The target is a putative pre-16S rRNA nuclease from Gammaproteobacteria.

Target sequence: MPDTPDPERTSGTLLGFDFGTRKIGVAVGQTLTGTATPLETLELVNHKPDWVRIEQLINEWQPQALVVGLPLDVDDSETDATQPALRFSRQLEGRFHLTVHLADERFTSFEARDRLGHRAKRLEDYDAVAAKLILETWFNER

Starting nanobody, numbered sequentially along the chain: EVQLVESGGGVVQPGGSLRLSCVASRITRRILLMAWYRQTPGNQRDWLATIDSSGDADYADSVKGRFTVSRDNAKNTVYLQMNSLRPEDTALYYCRDQRSPYWGQGTLVTVSS

The two are predicted to dock like this:
Amino acid sequence: MPDTPDPERTSGTLLGFDFGTRKIGVAVGQTLTGTATPLETLELVNHKPDWVRIEQLINEWQPQALVVGLPLDVDDSETDATQPALRFSRQLEGRFHLTVHLADERFTSFEARDRLGHRAKRLEDYDAVAAKLILETWFNER
Amino acid sequence: EVQLVESGGGVVQPGGSLRLSCVASRITRRILLMAWYRQTPGNQRDWLATIDSSGDADYADSVKGRFTVSRDNAKNTVYLQMNSLRPEDTALYYCRDQRSPYWGQGTLVTVSS
């Protein structure tokens, strides 16, 4: 348990990201209502995030902070996806100087697949929906 | 729940050095990404540096070359080495685990002659 109260918790608009090496899902959420909406899925070109589009989204939505899904194994150990997500998070913070939060994504991917079922394996919106679930996980940790 | 406590602040002359510590306790989950911030009265917290679990770090332009973040996993501690301190570095300094929504109390650094 933290010994200090949290007098300044992030409030307002957040952007959430489901980082992957081929696609990045993006969602927007509001702390006041605890709700999130999928926005879009970004493709990586030459393995690089679309920083121009990300900047446009940040300018449009004016988020108070950003949230990135943190992929981990069930025992809290790192997977091959962990370090790329951490690098993406550092790049977001360095480029935009916004606080970046890491939300546990281990169960959001399972929940998304469970809700969609096996027949909904077309993933055009999957990454953006995963980003929505990442934001919802962040909201529920309060 | 992981608890982070900042320490090492104090009064130092311009051009001096100071080493801040961020000690983690009650570790029930991995600390993968840590950042340092500072705040002056009436202003938002300014990001200074971030270090990940591999030891890779990024810095704000205002402190690059003067500040170095490092971590000692055996001691569950992250450090901020501050060199060539200036009066404008006077602030309350915070460390934060990016998996946590909480802020600590900070440690005060005063740079004055």

Every structure and effect described here comes from computational prediction, and none has been measured.

## Trial 1: position 101

Glutamate in place of Pro101, in the binder's CDR3, is favored by the calculation. Proline only rests against target Trp138. Glutamate keeps that contact, adds salt bridges to target Arg9 and Arg142, and hydrogen bonds to the backbone and side chain of Thr10. An acid appears to complement this basic patch, and the variant becomes the template, the design on which further substitutions are made.

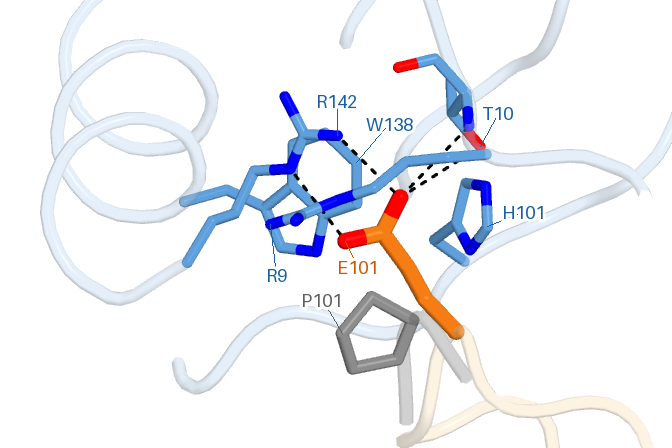
Glutamate in place of Pro101 with target Arg9, Thr10, Trp138 and Arg142; the old side chain is gray, the new one orange and the target's residues blue. Here and below, any dashes link polar atoms that lie close in one sampled model; the discussion ignores those that don't recur across predictions.

## Trial 2: position 52

Glycine in place of Asp52, in CDR2, is predicted to be damaging. Aspartate lies against target Leu86 and forms a salt bridge with Arg90, whereas glycine makes no lasting contact. Binder Arg30 and Leu32 also lose touch with target Ser77 and Glu78, respectively, suggesting that the missing side chain unsettles CDR1 too. Asp52 stays.

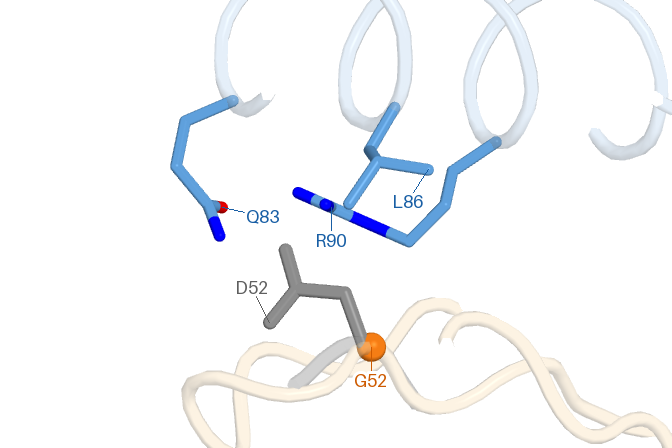
Glycine in place of Asp52, with target Gln83, Leu86 and Arg90.

## Trial 3: position 53

The calculation strongly disfavors tyrosine in place of Ser53, in CDR2. Serine hydrogen bonds to target Glu78 and Gln83, but tyrosine finds no stable partner, and binder Arg30 loses its hold on target Asp76. The ring may be too bulky for this polar site. The template is unchanged.

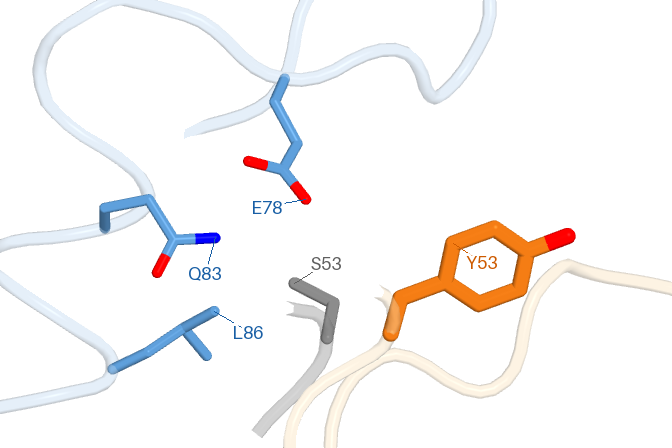
Tyrosine in place of Ser53, with target Glu78, Gln83 and Leu86.

## Trial 4: position 101

Aspartate in place of Glu101, in CDR3, is disfavored by the calculation. The shorter acid keeps the salt bridge to target Arg142 but exchanges Arg9, Thr10 and Trp138 for a hydrogen bond with target His101. Binder Gln98 shifts its hydrogen bonds from target Glu93 and Leu102 to Val100, and binder Arg45 loses its salt bridge to target Glu8. Reach evidently matters as well as charge, and Glu101 is retained.

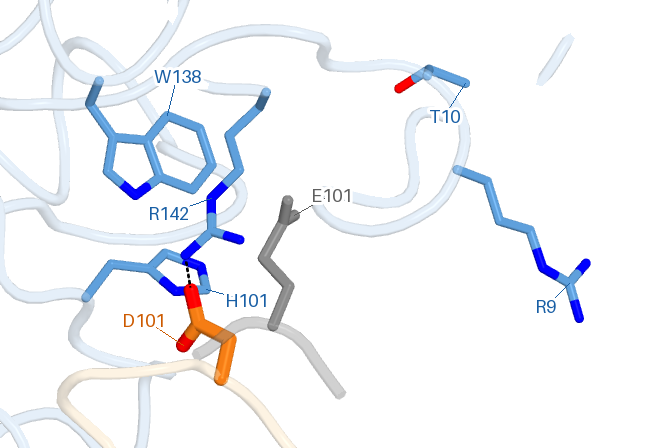
Aspartate in place of Glu101, with target Arg9, Thr10, His101, Trp138 and Arg142.

## Trial 5: position 101

Phenylalanine in place of Glu101 is predicted to be damaging. The ring lies against target Trp138, Glu141 and Arg142 but cannot reproduce glutamate's salt bridges or its hydrogen bonds to Thr10. Binder Arg45 again parts from target Glu8. Nonpolar contact seems a poor replacement for these polar links, and the template keeps glutamate.

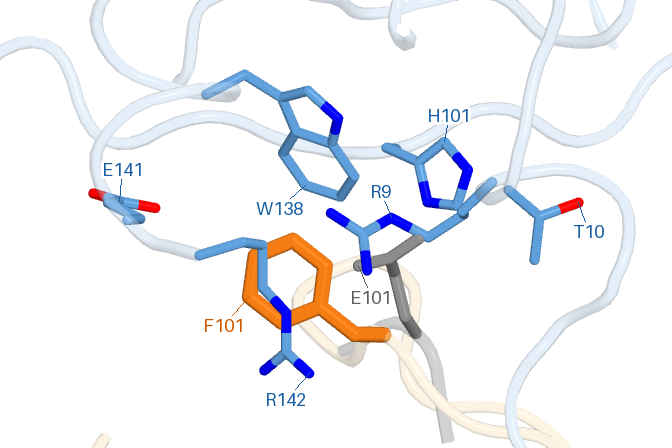
Phenylalanine in place of Glu101, with target Arg9, Thr10, Trp138, Glu141 and Arg142.

## Trial 6: position 30

Proline in place of Arg30, in CDR1, is disfavored by the calculation. Arginine touches target Asp76 and Ser77 and hydrogen bonds to Asp76, partly through its own backbone. Proline, which has no backbone NH, merely touches Asp76, and the salt bridge from binder Arg99 to that residue also disappears. Weaker anchoring at Asp76 is the likely cost, so Arg30 remains.

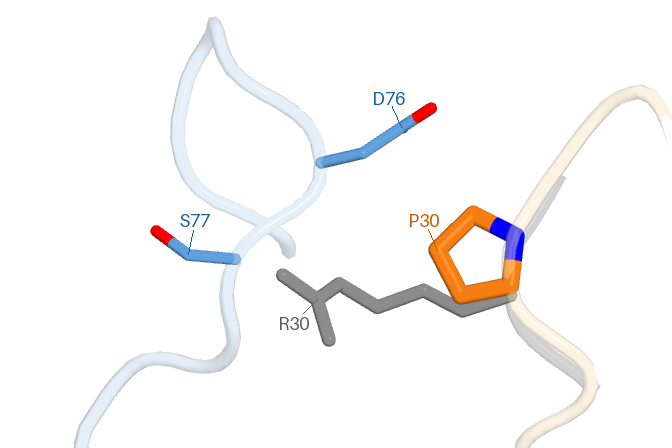
Proline in place of Arg30, with target Asp76 and Ser77.

## Trial 7: position 53

Asparagine in place of Ser53, in CDR2, is predicted to be tolerated, with essentially no change. The amide preserves serine's hydrogen bonds to target Glu78 and Gln83, and binder Trp103 gains contact with target Glu8. Either compact polar residue appears to fit, and the template keeps serine.

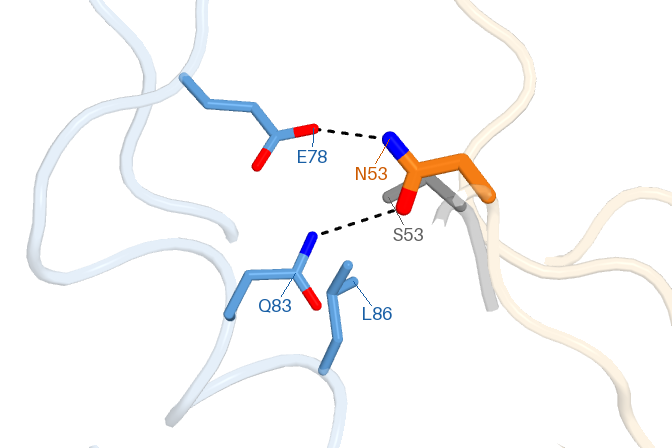
Asparagine in place of Ser53, with target Glu78, Gln83 and Leu86.

## Trial 8: position 32

Tyrosine in place of Leu32, in CDR1, is predicted to be advantageous. Like leucine, it nestles among target Leu70, Leu72, Glu78 and Leu86, and it adds a hydrogen bond to the backbone of Asp76. Binder Arg30 gives up its bond to that backbone, and Ser53 loses its bonds to target Glu78 and Gln83. A ring that covers the leucines while presenting a hydroxyl apparently outweighs these losses. Tyr32 enters the template.

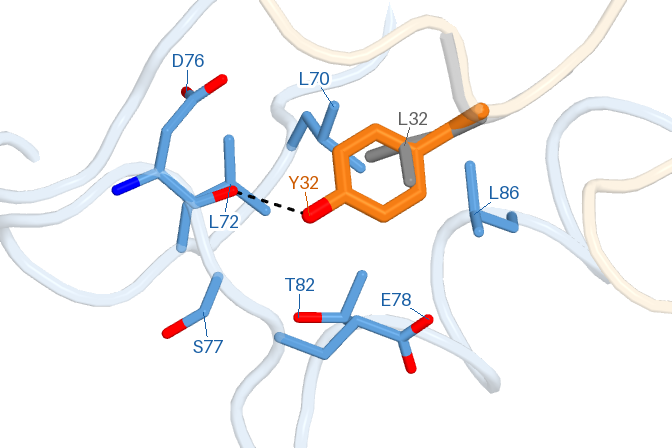
Tyrosine in place of Leu32, with target Leu70, Leu72, Asp76, Glu78 and Leu86.

## Trial 9: position 33

Threonine in place of Leu33, in CDR1, is strongly disfavored by the calculation. Leucine sits against target Leu86, Arg90 and Leu102. The variant cannot be placed reliably on the target, so its contacts are unknown, but a shorter, more polar side chain plausibly leaves this hydrophobic site underfilled. Leu33 is kept.

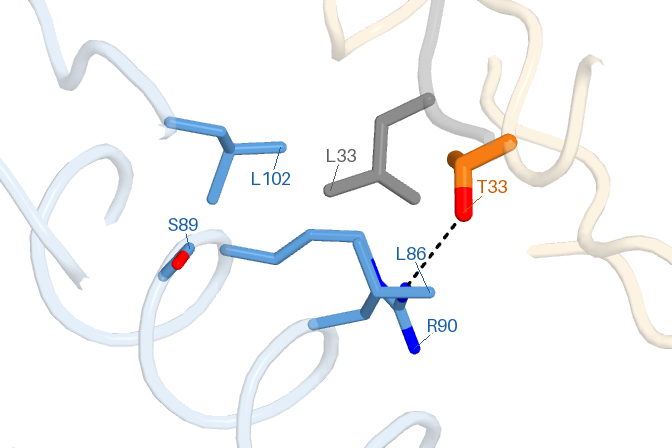
Threonine in place of Leu33, with target Leu86, Arg90 and Leu102.

## Trial 10: position 58

Serine in place of Asp58, in CDR2, is predicted to be damaging. Serine still touches and hydrogen bonds to target Arg90, but aspartate's salt bridge is gone. Target Glu93 gains contact with binder Thr50 while losing its hydrogen bond to binder Tyr37. Arg90 seems to prefer a charged partner, and Asp58 stays.

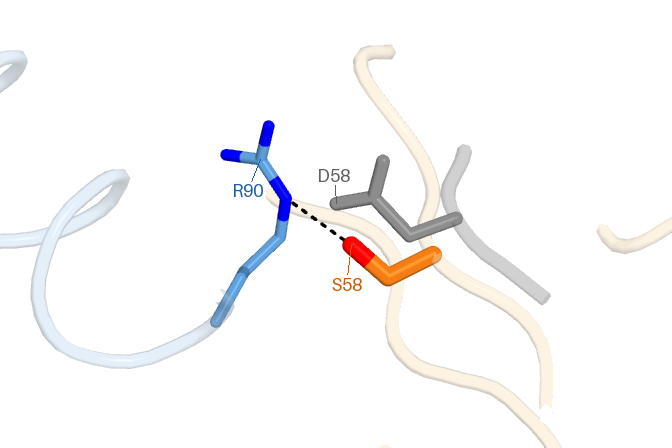
Serine in place of Asp58, with target Arg90.

## Trial 11: position 56

The calculation disfavors leucine in place of Asp56, in CDR2. Aspartate only grazes target Arg90, and leucine has no persistent contact, so direct contacts do not explain the result. A longer-range attraction to Arg90 may be lost. The substitution is not carried forward.

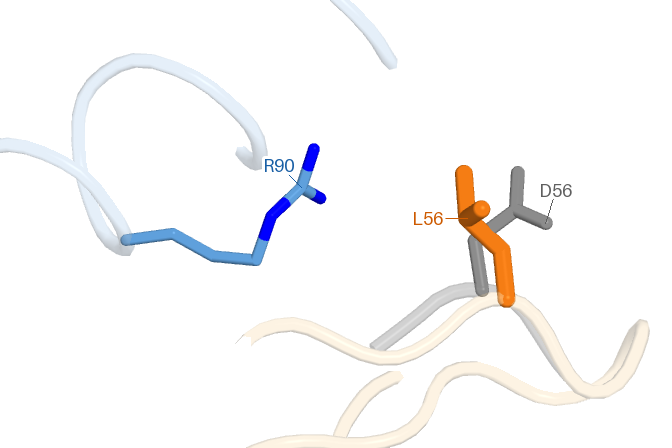
Leucine in place of Asp56, with target Arg90.

## Trial 12: position 50

Arginine in place of Thr50, in CDR2, is predicted to be severely damaging. Threonine hydrogen bonds to target Glu93, whereas the variant yields no trustworthy binding arrangement. Although arginine could in principle pair with Glu93, it may be too long for the space and may be repelled by target Arg90. Thr50 remains.

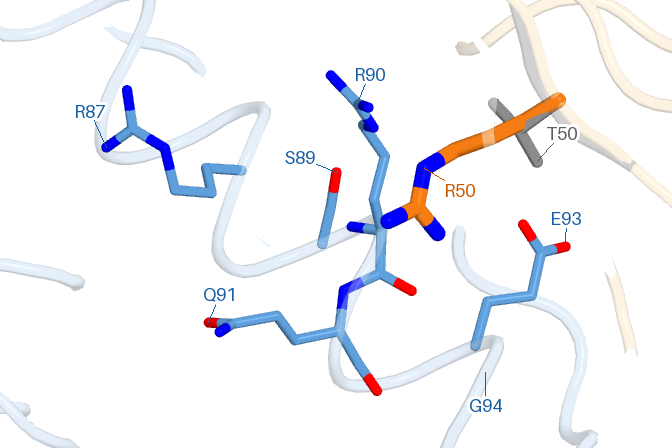
Arginine in place of Thr50, overlaid on the template's pose, with target Arg87, Ser89, Arg90 and Glu93.

## Trial 13: position 98

Histidine in place of Gln98, in CDR3, is favored by the calculation. It preserves glutamine's hydrogen bond to target Glu93, along with the contact and backbone pairing with Leu102. The ring also presses against Glu93 and Val100, and binder Arg96 gains contact with target Thr99. A snugger fit with the same polar links probably accounts for the gain, and His98 joins the template.

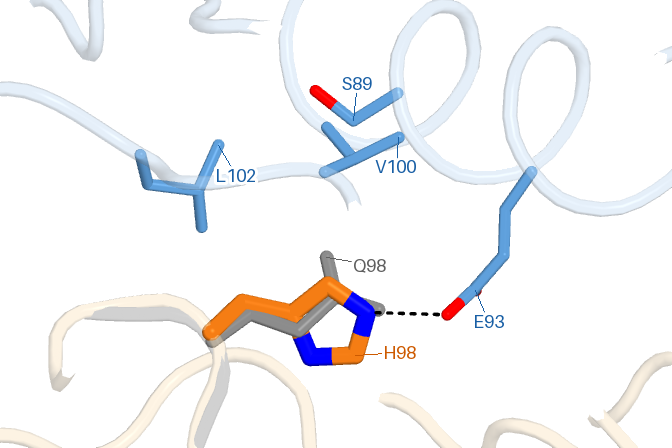
Histidine in place of Gln98, with target Glu93, Val100 and Leu102.

## Trial 14: position 101

Tryptophan in place of Glu101, in CDR3, is disfavored by the calculation. The indole touches target Arg9, Glu141 and Arg142, but the salt bridges to the arginines, the hydrogen bond to the Thr10 backbone and the contact with Trp138 are lost. As with phenylalanine, aromatic surface appears not to make up for the charge. Glu101 stays.

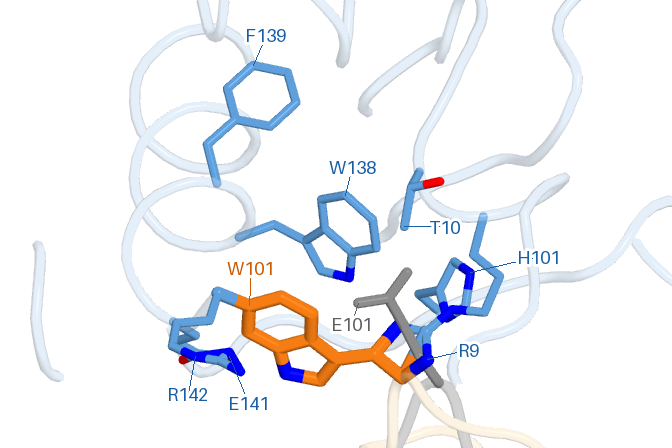
Tryptophan in place of Glu101, with target Arg9, Thr10, Trp138, Glu141 and Arg142.

## Trial 15: position 50

Lysine in place of Thr50, in CDR2, is predicted to be highly damaging. Threonine's hydrogen bond to target Glu93 gives way to a complex too uncertain to interpret. The parallel with arginine suggests that long, positive side chains fit poorly here, although size and charge cannot be separated. The template keeps Thr50.

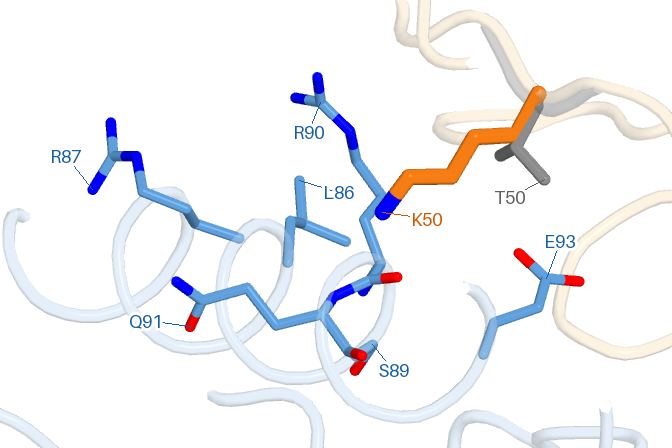
Lysine in place of Thr50, overlaid on the template's pose, with target Leu86, Arg87, Arg90 and Glu93.

## Final design

The best design carries Tyr32, His98 and Glu101. The calculation strongly favors it over the starting nanobody and models its interface with confidence.

Final sequence: EVQLVESGGGVVQPGGSLRLSCVASRITRRIYLMAWYRQTPGNQRDWLATIDSSGDADYADSVKGRFTVSRDNAKNTVYLQMNSLRPEDTALYYCRDHRSEYWGQGTLVTVSS

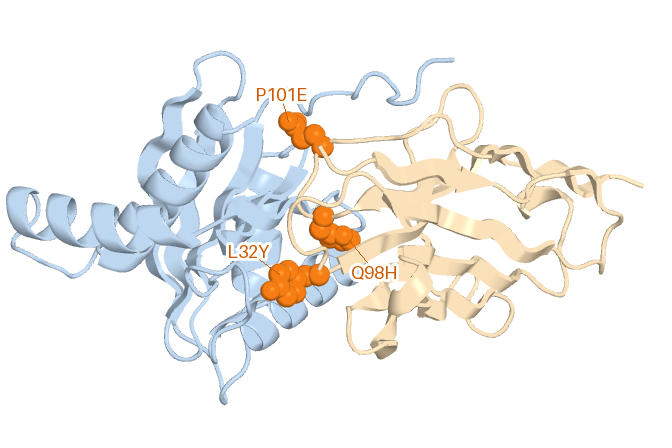
The final complex, with the target pale blue, the binder pale orange and the side chains that differ from the start as orange spheres.

## What the target favors

The predictions favor hydrophobic cover for target Leu70, Leu72, Leu86 and Leu102, supplied by tyrosine at binder position 32 and leucine at 33. They favor acids facing the target's arginines: aspartates at 52, 56 and 58 near Arg90, and glutamate at 101, long enough to reach both Arg9 and Arg142. Target Glu93 is well served by threonine at 50 and histidine at 98, supported by framework Tyr37 and Trp47, which were not varied. Binder Arg30, Tyr32 and Arg99 hold target Asp76.

The substitutions to avoid, by the same predictions, are above all arginine or lysine at 50, threonine at 33 and tyrosine at 53, where a compact polar residue fits. Proline at 30, removal of the CDR2 acids, and a shorter acid or an aromatic ring at 101 are also disfavored.